Designing a minibinder against ureidoglycolate lyase

Our target was ureidoglycolate lyase from Burkholderiales, an enzyme of purine breakdown. The site in question was made mostly of loops, with a helical stretch alongside, and it was rich in arginine.

The target sequence, possibly one domain of the protein: MRRIACQSVTAENFFRFGLVIDARGATPEFINEGTTERFPDLASFDPGVQAASPVIGIYLANARTFPLRITKLERHRQASQVFIPLGMHRFVVVVAPGRETPDWEQVTAFLTSPGQGISLHRGTWHHGLVALNDADRFAVIEGRNYRGDTEEHIGQVGLWLDGPVSS

The starting binder, 78 residues long: MLEKAKEELKKSEDELDAMSLVFDVLEKEGGENAEKFVEFAIRYMRKYGLNDDGYWEDFWKEKLLKYLRNKEKKEKRR

In silico complex, binder last:
């Protein structure tokens, strides 16, 4: 039985899995007569070679119970998937490197800072959304064929994620 | 372990699996040879039809090369 703990997400430690969406430290463009700070290009949606139509959804999620058993990872090969909290809540992103199958020995959990979003690269092995508070809301951008574009892999070894120290 | 990475690349069935290998190389080899390996990987995948989708060359190459150049600039500044 193996246990993993969260580490803070950064653009550098997450780059192979996806991009971090965070305006802190970015240089704004001032528009609308100086009334608006625009932070462009924090992440792009990747529609893939079939030019998947992006769709915008809302996920309403409740807190998960920890320790959390990690038994299944999934990936989406046709398009990227973007998660942006609609609020200042944090959440956990569980990912793994791998090719045709995920590397279950390298599963890593990341904890976002309040309000940070992430975008998963096409093909990143990941666990379903791990929310930390009841009624956490997320804007999710994904390909229209999300359900048909889901590949799953079931782990053979017990893997448990410890809860983060929440606020 | 560039020769190992080239052999693993030949076993890849699609661009996403090849892309995962490129990230493995970037983590193991550092930034010095990473750009050359990315260029090798793109040429190899094109030559052997692993990039029949076409899209990954324009999109992933540009993202990876920008990452490598930014990483190299950060490493040089220390």
């Amino acid at each position: 039985m193996r246990r993993i703990a969260c580490q803070s997400v950064t653009a550098e430690n997450f780059f192979r899995f996806g991009l971090v969406i965070d305006a802190r430290g970015a240089t704004p463009e001032f528009i609308n007569e100086g009334t608006t700070e625009r932070f462009p290009d924090l992440a792009s949606f990747d529609p893939g070679v079939q030019a998947a139509s992006p769709v915008i959804g809302i996920y309403l999620a409740n807190a998960r119970t920890f320790p959390l058993r990690i038994t299944k990872l999934e990936r989406h090969r046709q398009a990227s998937q973007v998660f942006i909290p609609l609020g200042m809540h944090r959440f956990v992103v569980v990912v793994a490197p791998g090719r045709e199958t995920p590397d279950w020995e390298q599963v890593t959990a990341f904890l976002t800072s309040p309000g940070q979003g992430i975008s998963l690269h096409r093909g990143t092995w990941h666990h379903g959304l791990v929310a930390l508070n009841d009624a956490d809301r997320f804007a999710v951008i994904e390909g229209r064929n999300y359900r048909g574009d889901t590949e799953e892999h079931i782990g053979q070894v017990g893997l448990w994620l410890d809860g983060p120290v929440s606020s | 372990m560039l020769e190992k990475a080239k052999e693993e690349l030949k076993k890849s069935e699609d661009e996403l699996d090849a892309m995962s290998l490129v990230f493995d190389v970037l983590e193991k080899e550092g930034g010095e040879n990473a750009e050359k390996f990315v260029e090798f990987a793109i040429r190899y995948m094109r030559k052997y039809g692993l990039n029949d989708d076409g899209y990954w060359e324009d999109f992933w190459k540009e993202k990876l090369l920008k990452y490598l150049r930014n990483k190299e600039k950060k490493e040089k500044r220390r």

Every structure and outcome here was predicted by computation, and none was measured in an assay.

At the start, the binder's second helix and the loop before it faced target R16, R77, R99 and R122, while its fourth helix reached target E12, F15 and H121. A script chose the substitutions, and each candidate was built on and compared with the best design so far, which we'll call the parent sequence.

1. We began with L16->V in the binder's second helix, where leucine rested against target R77 and R122. With this substitution, the binder was predicted to bind more readily. Valine kept the contact with R122 and met target G123 in place of R77, while binder L50 settled against target V49. A shorter hydrophobic side chain probably fitted better against these loops. This candidate became the parent sequence.

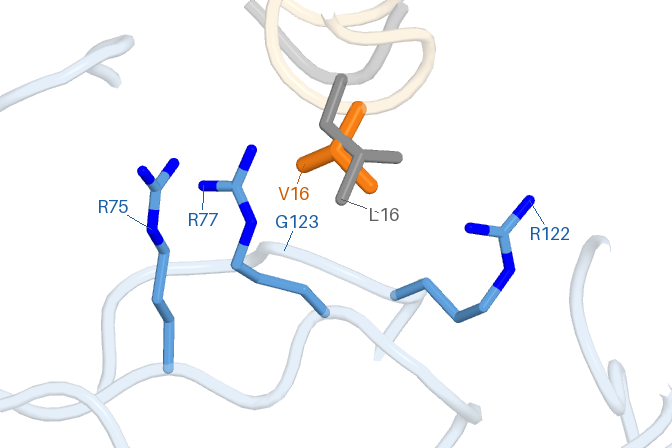
Binder L16->V, with the old side chain in gray, the new one in orange, and target R75, R77, R122 and G123 in blue. Here and below, any dashes link polar atoms that lie close in one sampled model; some don't hold up in repeat predictions, and the text doesn't count them.

2. Next came D14->S and F23->I. Binder D14, in a loop, formed a salt bridge with target R77, and F23, in the second helix, lay against target F15 and R16. Predicted affinity fell far below that of the parent sequence. The candidate could not be placed reliably on the target, so there were no new contacts to read. Losing the charge, the aromatic ring or both may have been responsible.

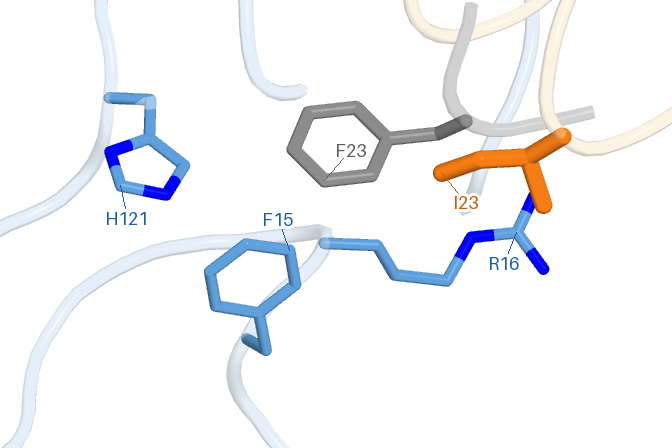
Binder F23->I beside target F15, R16 and H121.

3. This candidate combined D24->Y and L50->W. In the second helix, binder D24 paired with target R16, and loop residue L50 touched target V49. Together the substitutions strongly disfavored modelled binding. No dependable bound arrangement emerged. Removing an acid beside an arginine could have been costly, as could the bulk of either ring, but we could not separate these effects.

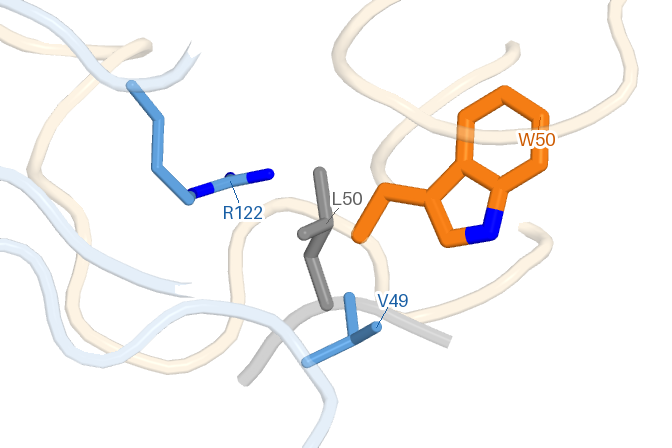
Binder L50->W with target V49 and R122.

4. Then came S20->D in the second helix, where serine made a hydrogen bond to the backbone of target G98. The binder was expected to bind about as before. Aspartate kept that bond, nestled against target G98 and R99, and formed salt bridges with R16 and R99. However, binder D24 switched from target R16 to R99, binder F23 and L50 lost target F15 and V49 respectively, and binder D52 approached the like-charged target D46. Gains and losses apparently cancelled, and the substitution was not kept.

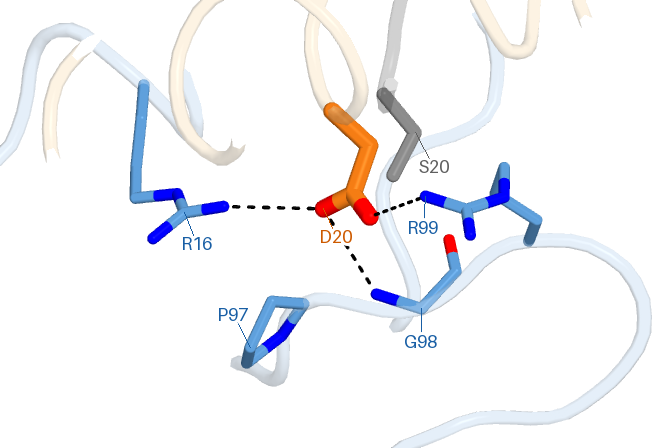
Binder S20->D among target R16, P97, G98 and R99.

5. In the fourth helix, N70->F replaced an asparagine that only grazed target E12. Computed affinity decreased relative to the parent sequence. The ring lay against E12, but elsewhere binder E27 lost its salt bridge to target R16. In this setting, the added packing perhaps did not repay that loss.

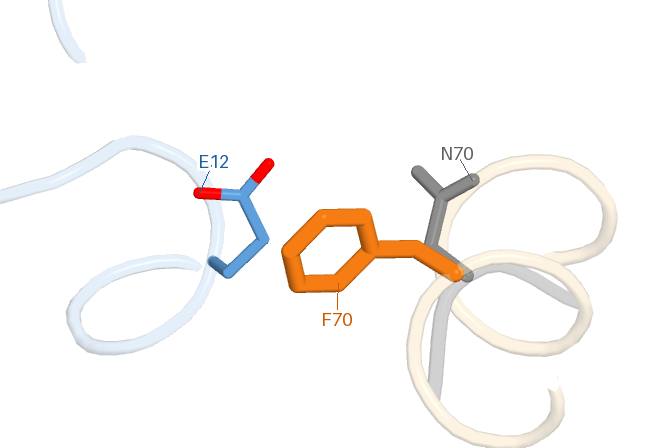
Binder N70->F next to target E12.

6. Here F23->D, D24->Y and K74->Y arrived together. Binder F23 had covered target F15 and R16, D24 had paired with R16, and K74, in the fourth helix, had paired with target E12. The combination weighed heavily against predicted binding. There was no trustworthy model of the complex. Stripping away aromatic packing and complementary charges at once was plausibly too much, though no single substitution could be blamed.

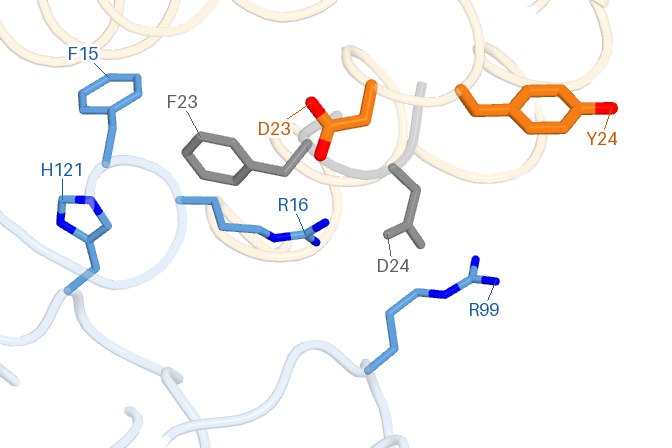
Binder F23->D and D24->Y, laid onto the earlier design's pose, with target F15, R16, R99 and H121.

7. The next pair was F23->R and L50->F, at the binder positions touching target F15 and R16, and target V49, respectively. The binder was now predicted to bind far less readily. Its position on the target was uncertain. An arginine beside target R16 might have been repelled, but the larger loop residue could also have contributed.

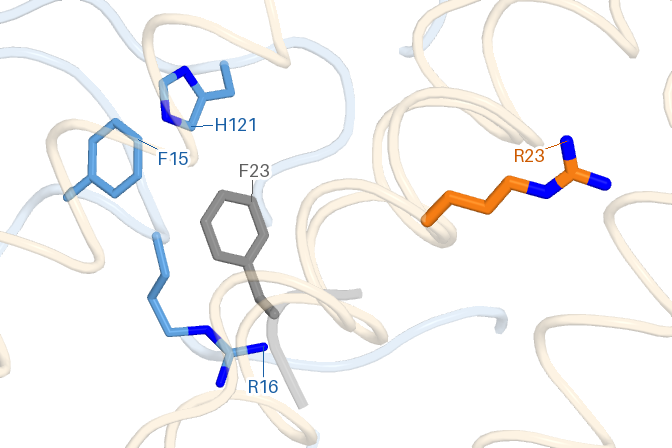
Binder F23->R, superimposed on the earlier design's pose, near target F15, R16 and H121.

8. Another candidate carried D14->E, D24->W and N70->D. The binder's aspartates had bridged to target R77 and R16 respectively, and its asparagine had brushed target E12. Modelled affinity dropped steeply against the parent sequence. Again, no reliable complex was found. Chemistry offered some suspects: tryptophan could not replace a salt bridge, and a new acid near target E12 risked repulsion.

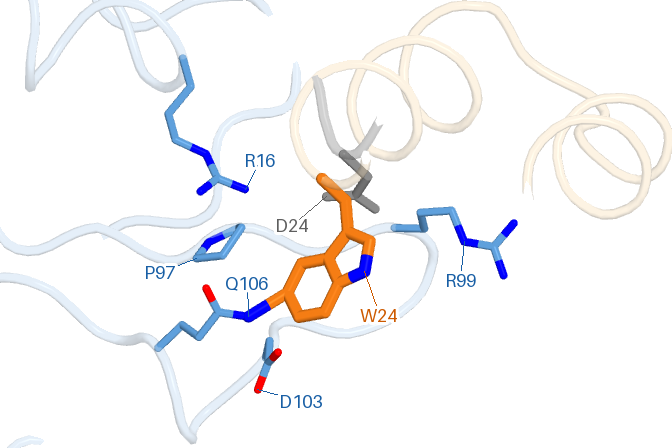
Binder D24->W with target R16, P97, R99, D103 and Q106.

9. Back in the second helix, L21->T changed a leucine that leaned on target R99. It had an essentially neutral influence on predicted binding. Threonine hydrogen-bonded to R99, and binder S20 and D24 also engaged that arginine, while binder D17 lost its contacts with target R75 and R99. This looked like an even trade, and the parent sequence stayed as it was.

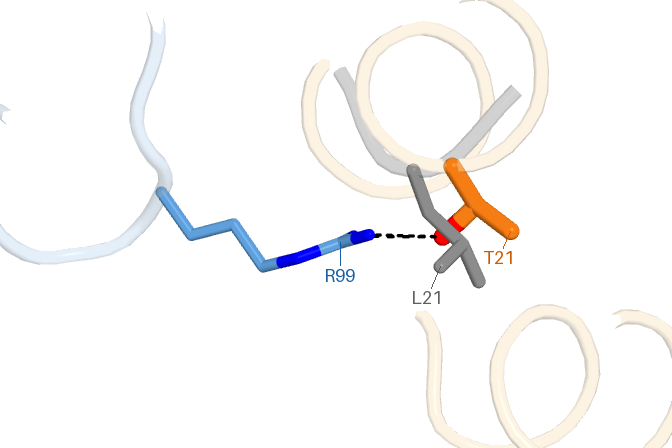
Binder L21->T beside target R99.

10. In the fourth helix, F59->N replaced a ring in light contact with target L19 and S44. The binder was expected to bind less readily. Asparagine found no lasting partner, and although binder Y55 reached target D46, binder E27 lost its bridge to target R16 and binder L50 left target V49. The phenylalanine may have helped seat the binder more than its faint contacts suggested.

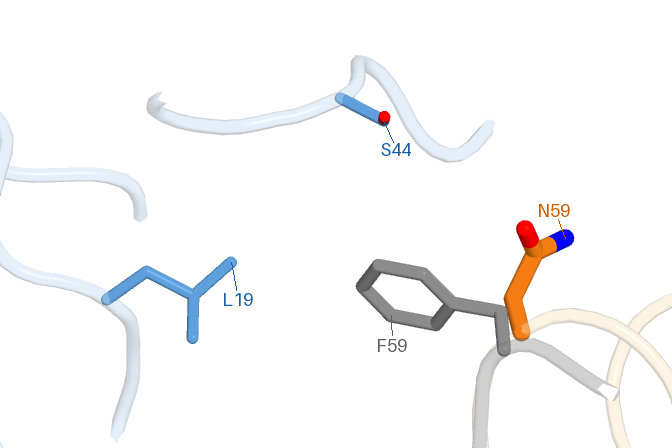
Binder F59->N with target L19 and S44.

11. Next, E15->Q was paired with S20->D in the second helix. Binder E15 had formed a salt bridge with target R122, and S20 had bonded to the backbone of target G98. Predicted affinity increased over the parent sequence. The binder shifted, with D20 keeping the G98 bond and bridging target R16 and R99, while Q15 only skimmed target V49 and R122. Binder D14 gained a backbone hydrogen bond to R122, and binder M19 met target H121. Since S20->D alone had been neutral, glutamine made the difference in this pairing, perhaps by letting the helix resettle. Both substitutions were carried forward.

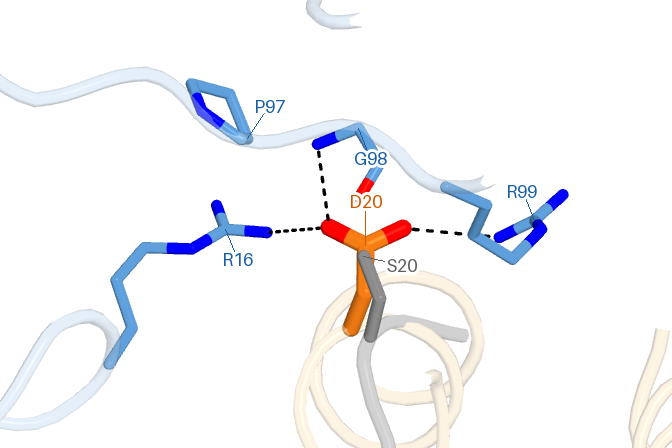
Binder S20->D facing target R16, P97, G98 and R99.

12. We then had N33->E in the third helix, with G54->A and N70->F in the fourth. None of the old residues made persistent contact with the target. The set strongly disfavored computed binding. Binder F70 lay against target E12, and the other new residues had no steady partners. Binder D14 lost its backbone bond to target R122 and binder M19 left target H121, though salt bridges formed elsewhere. These contacts did not readily explain so large a drop.

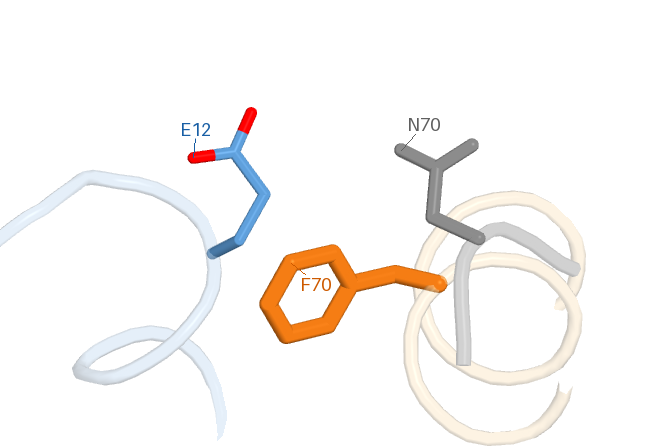
Binder N70->F near target E12, with the old binder laid onto the new pose.

13. In a binder loop, N51->I replaced an asparagine at the fringe of target D46, G48 and V49. The binder was predicted to bind less readily. Isoleucine held no steady contact, and the binder moved. Its D14 lost the backbone bond to target R122 and its V16 left target R77, while its D17 paired with R77. Any cost was probably indirect, arising from the altered seating.

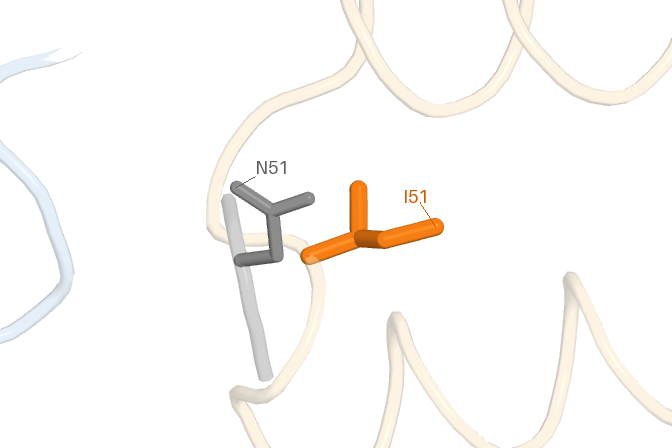
Binder N51->I, with the old binder laid onto the new pose and no target residue near enough to draw.

14. This candidate brought together N51->I, N70->F and K71->L. Binder N51 lightly touched target D46, G48 and V49, N70 had no regular partner, and K71, in the fourth helix, formed a salt bridge with target E12. Computed affinity rose far above that of the parent sequence. The binder shifted, and F70 now lay across both target E12 and N13, while I51 and L71 made no sustained contact. Binder Q15 gained a hydrogen bond to target R122, and binder D17 bridged to target R77. Both N51->I and N70->F had fared worse alone, the latter on an earlier parent sequence, so removing the lysine may have let the ring settle more fully. But K71->L was never tried alone, and the credit belonged to the combination, which was carried forward whole.

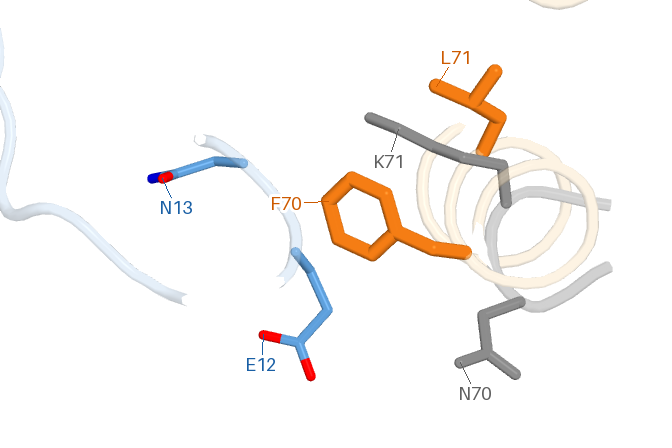
Binder N70->F and K71->L with target E12 and N13, the old binder overlaid on the new pose.

15. Then F23->Y added a hydroxyl to the binder ring that sat against target F15 and R16. This sharply disfavored predicted binding. Tyrosine kept the same neighbors, but binder D20 lost its backbone hydrogen bond to target R16, and binder D17 came away from target R99. The spot may have had little room for an extra polar group, so that accommodating it disturbed the second helix.

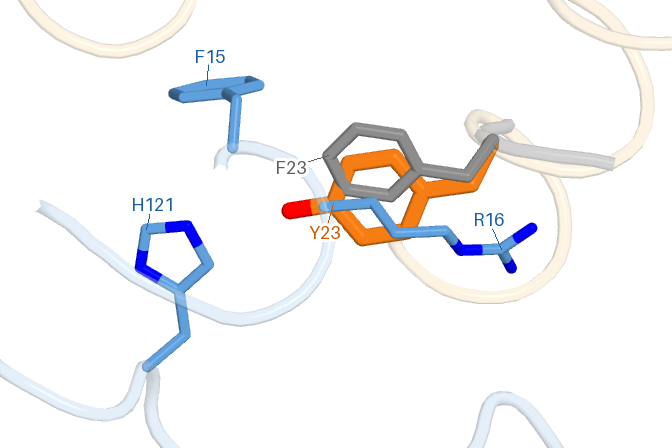
Binder F23->Y against target F15, R16 and H121.

16. With F70->E, an acid replaced the binder ring lying over target E12 and N13. The binder was expected to bind much less readily. Glutamate made no stable contact, binder V16 lost target R77 and R122, and binder D20 lost its backbone bond to target R16. Lost packing and repulsion from target E12 were the likely causes.

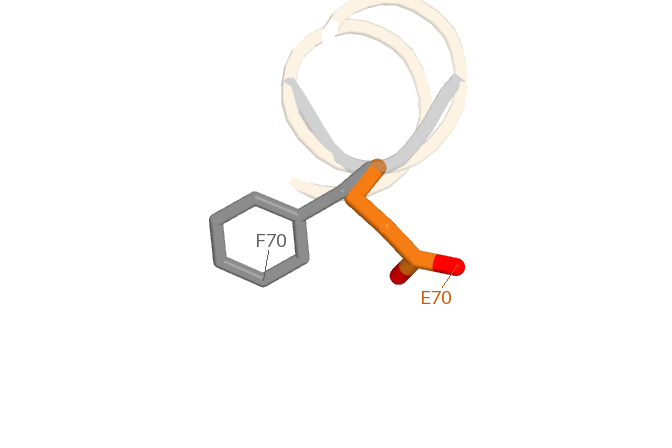
Binder F70->E, with the old binder overlaid on the new pose and no target residue close enough to show.

17. Here the substitutions were Q15->R, D20->Q and Y67->K. Binder Q15 had hydrogen-bonded to target R122, D20 had engaged target R16, G98 and R99, and Y67, in the fourth helix, had rested on target F15. Modelled affinity decreased greatly relative to the parent sequence. Binder R15 paired with target D46 but sat near the positive R122. Binder Q20 hydrogen-bonded to R16 without the aspartate's salt bridges, and binder K67 still touched F15 while bridging to target E12. Shifting the charge toward positive probably suited this arginine-rich site poorly, although the individual effects were not isolated.

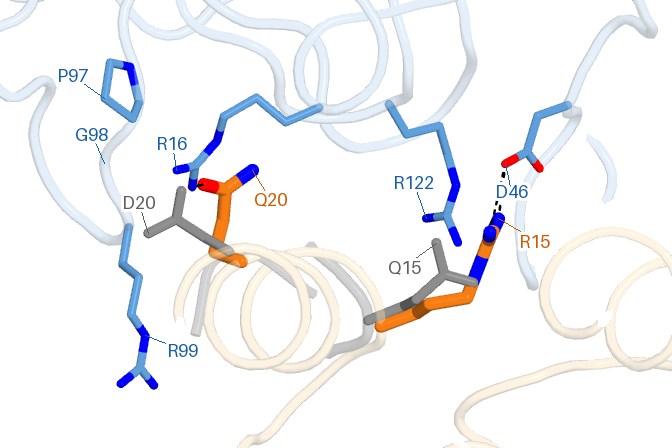
Binder D20->Q and Q15->R among target R16, D46, G98, R99 and R122.

The best design overall was candidate 14, which carried E15->Q, L16->V, S20->D, N51->I, N70->F and K71->L. It was predicted to bind far better than the starting binder, and its interface was modelled with confidence.

Its sequence: MLEKAKEELKKSEDQVDAMDLVFDVLEKEGGENAEKFVEFAIRYMRKYGLIDDGYWEDFWKEKLLKYLRFLEKKEKRR

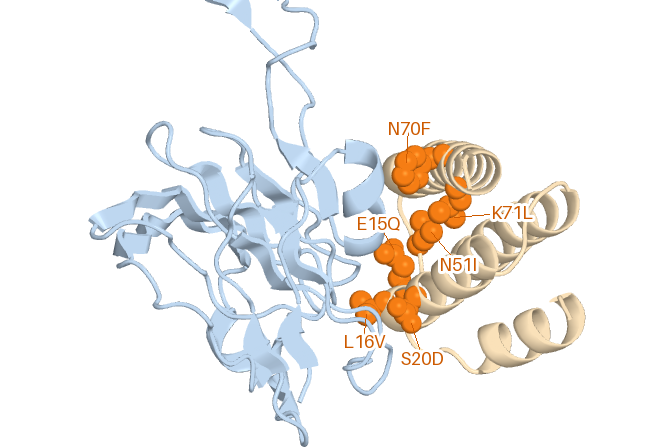
The whole final complex, with the target in pale blue, the binder in pale orange and the side chains that differ from the start as orange spheres.

So what did this target want from a binder? The predictions favored an acidic face along the second helix and its preceding loop, with binder D14 and D17 meeting target R77, D20 and D24 meeting target R16 and R99, and E27 meeting R16. Near target R122, they favored a compact valine at binder position 16 and, in company with D20, a neutral glutamine at 15.

They also favored aromatic packing. Binder F23, W60 and Y67 gathered around target F15, binder F59 lay on target L19, and binder Y55 and W56 covered the target loop from S44 to D46. Phenylalanine at binder position 70 suited target E12 and N13, but came with an improvement only alongside I51 and L71.

The predictions argued against replacing binder F23, even with tyrosine, against exchanging F59 for a small polar residue, and against an acid at position 70. Large rings at 24 and added positive charge also fared badly, though only tried with other substitutions. And a salt bridge was no guarantee of value: the best design had given up those of binder E15 and K71, and it included substitutions that were neutral or harmful when tried alone.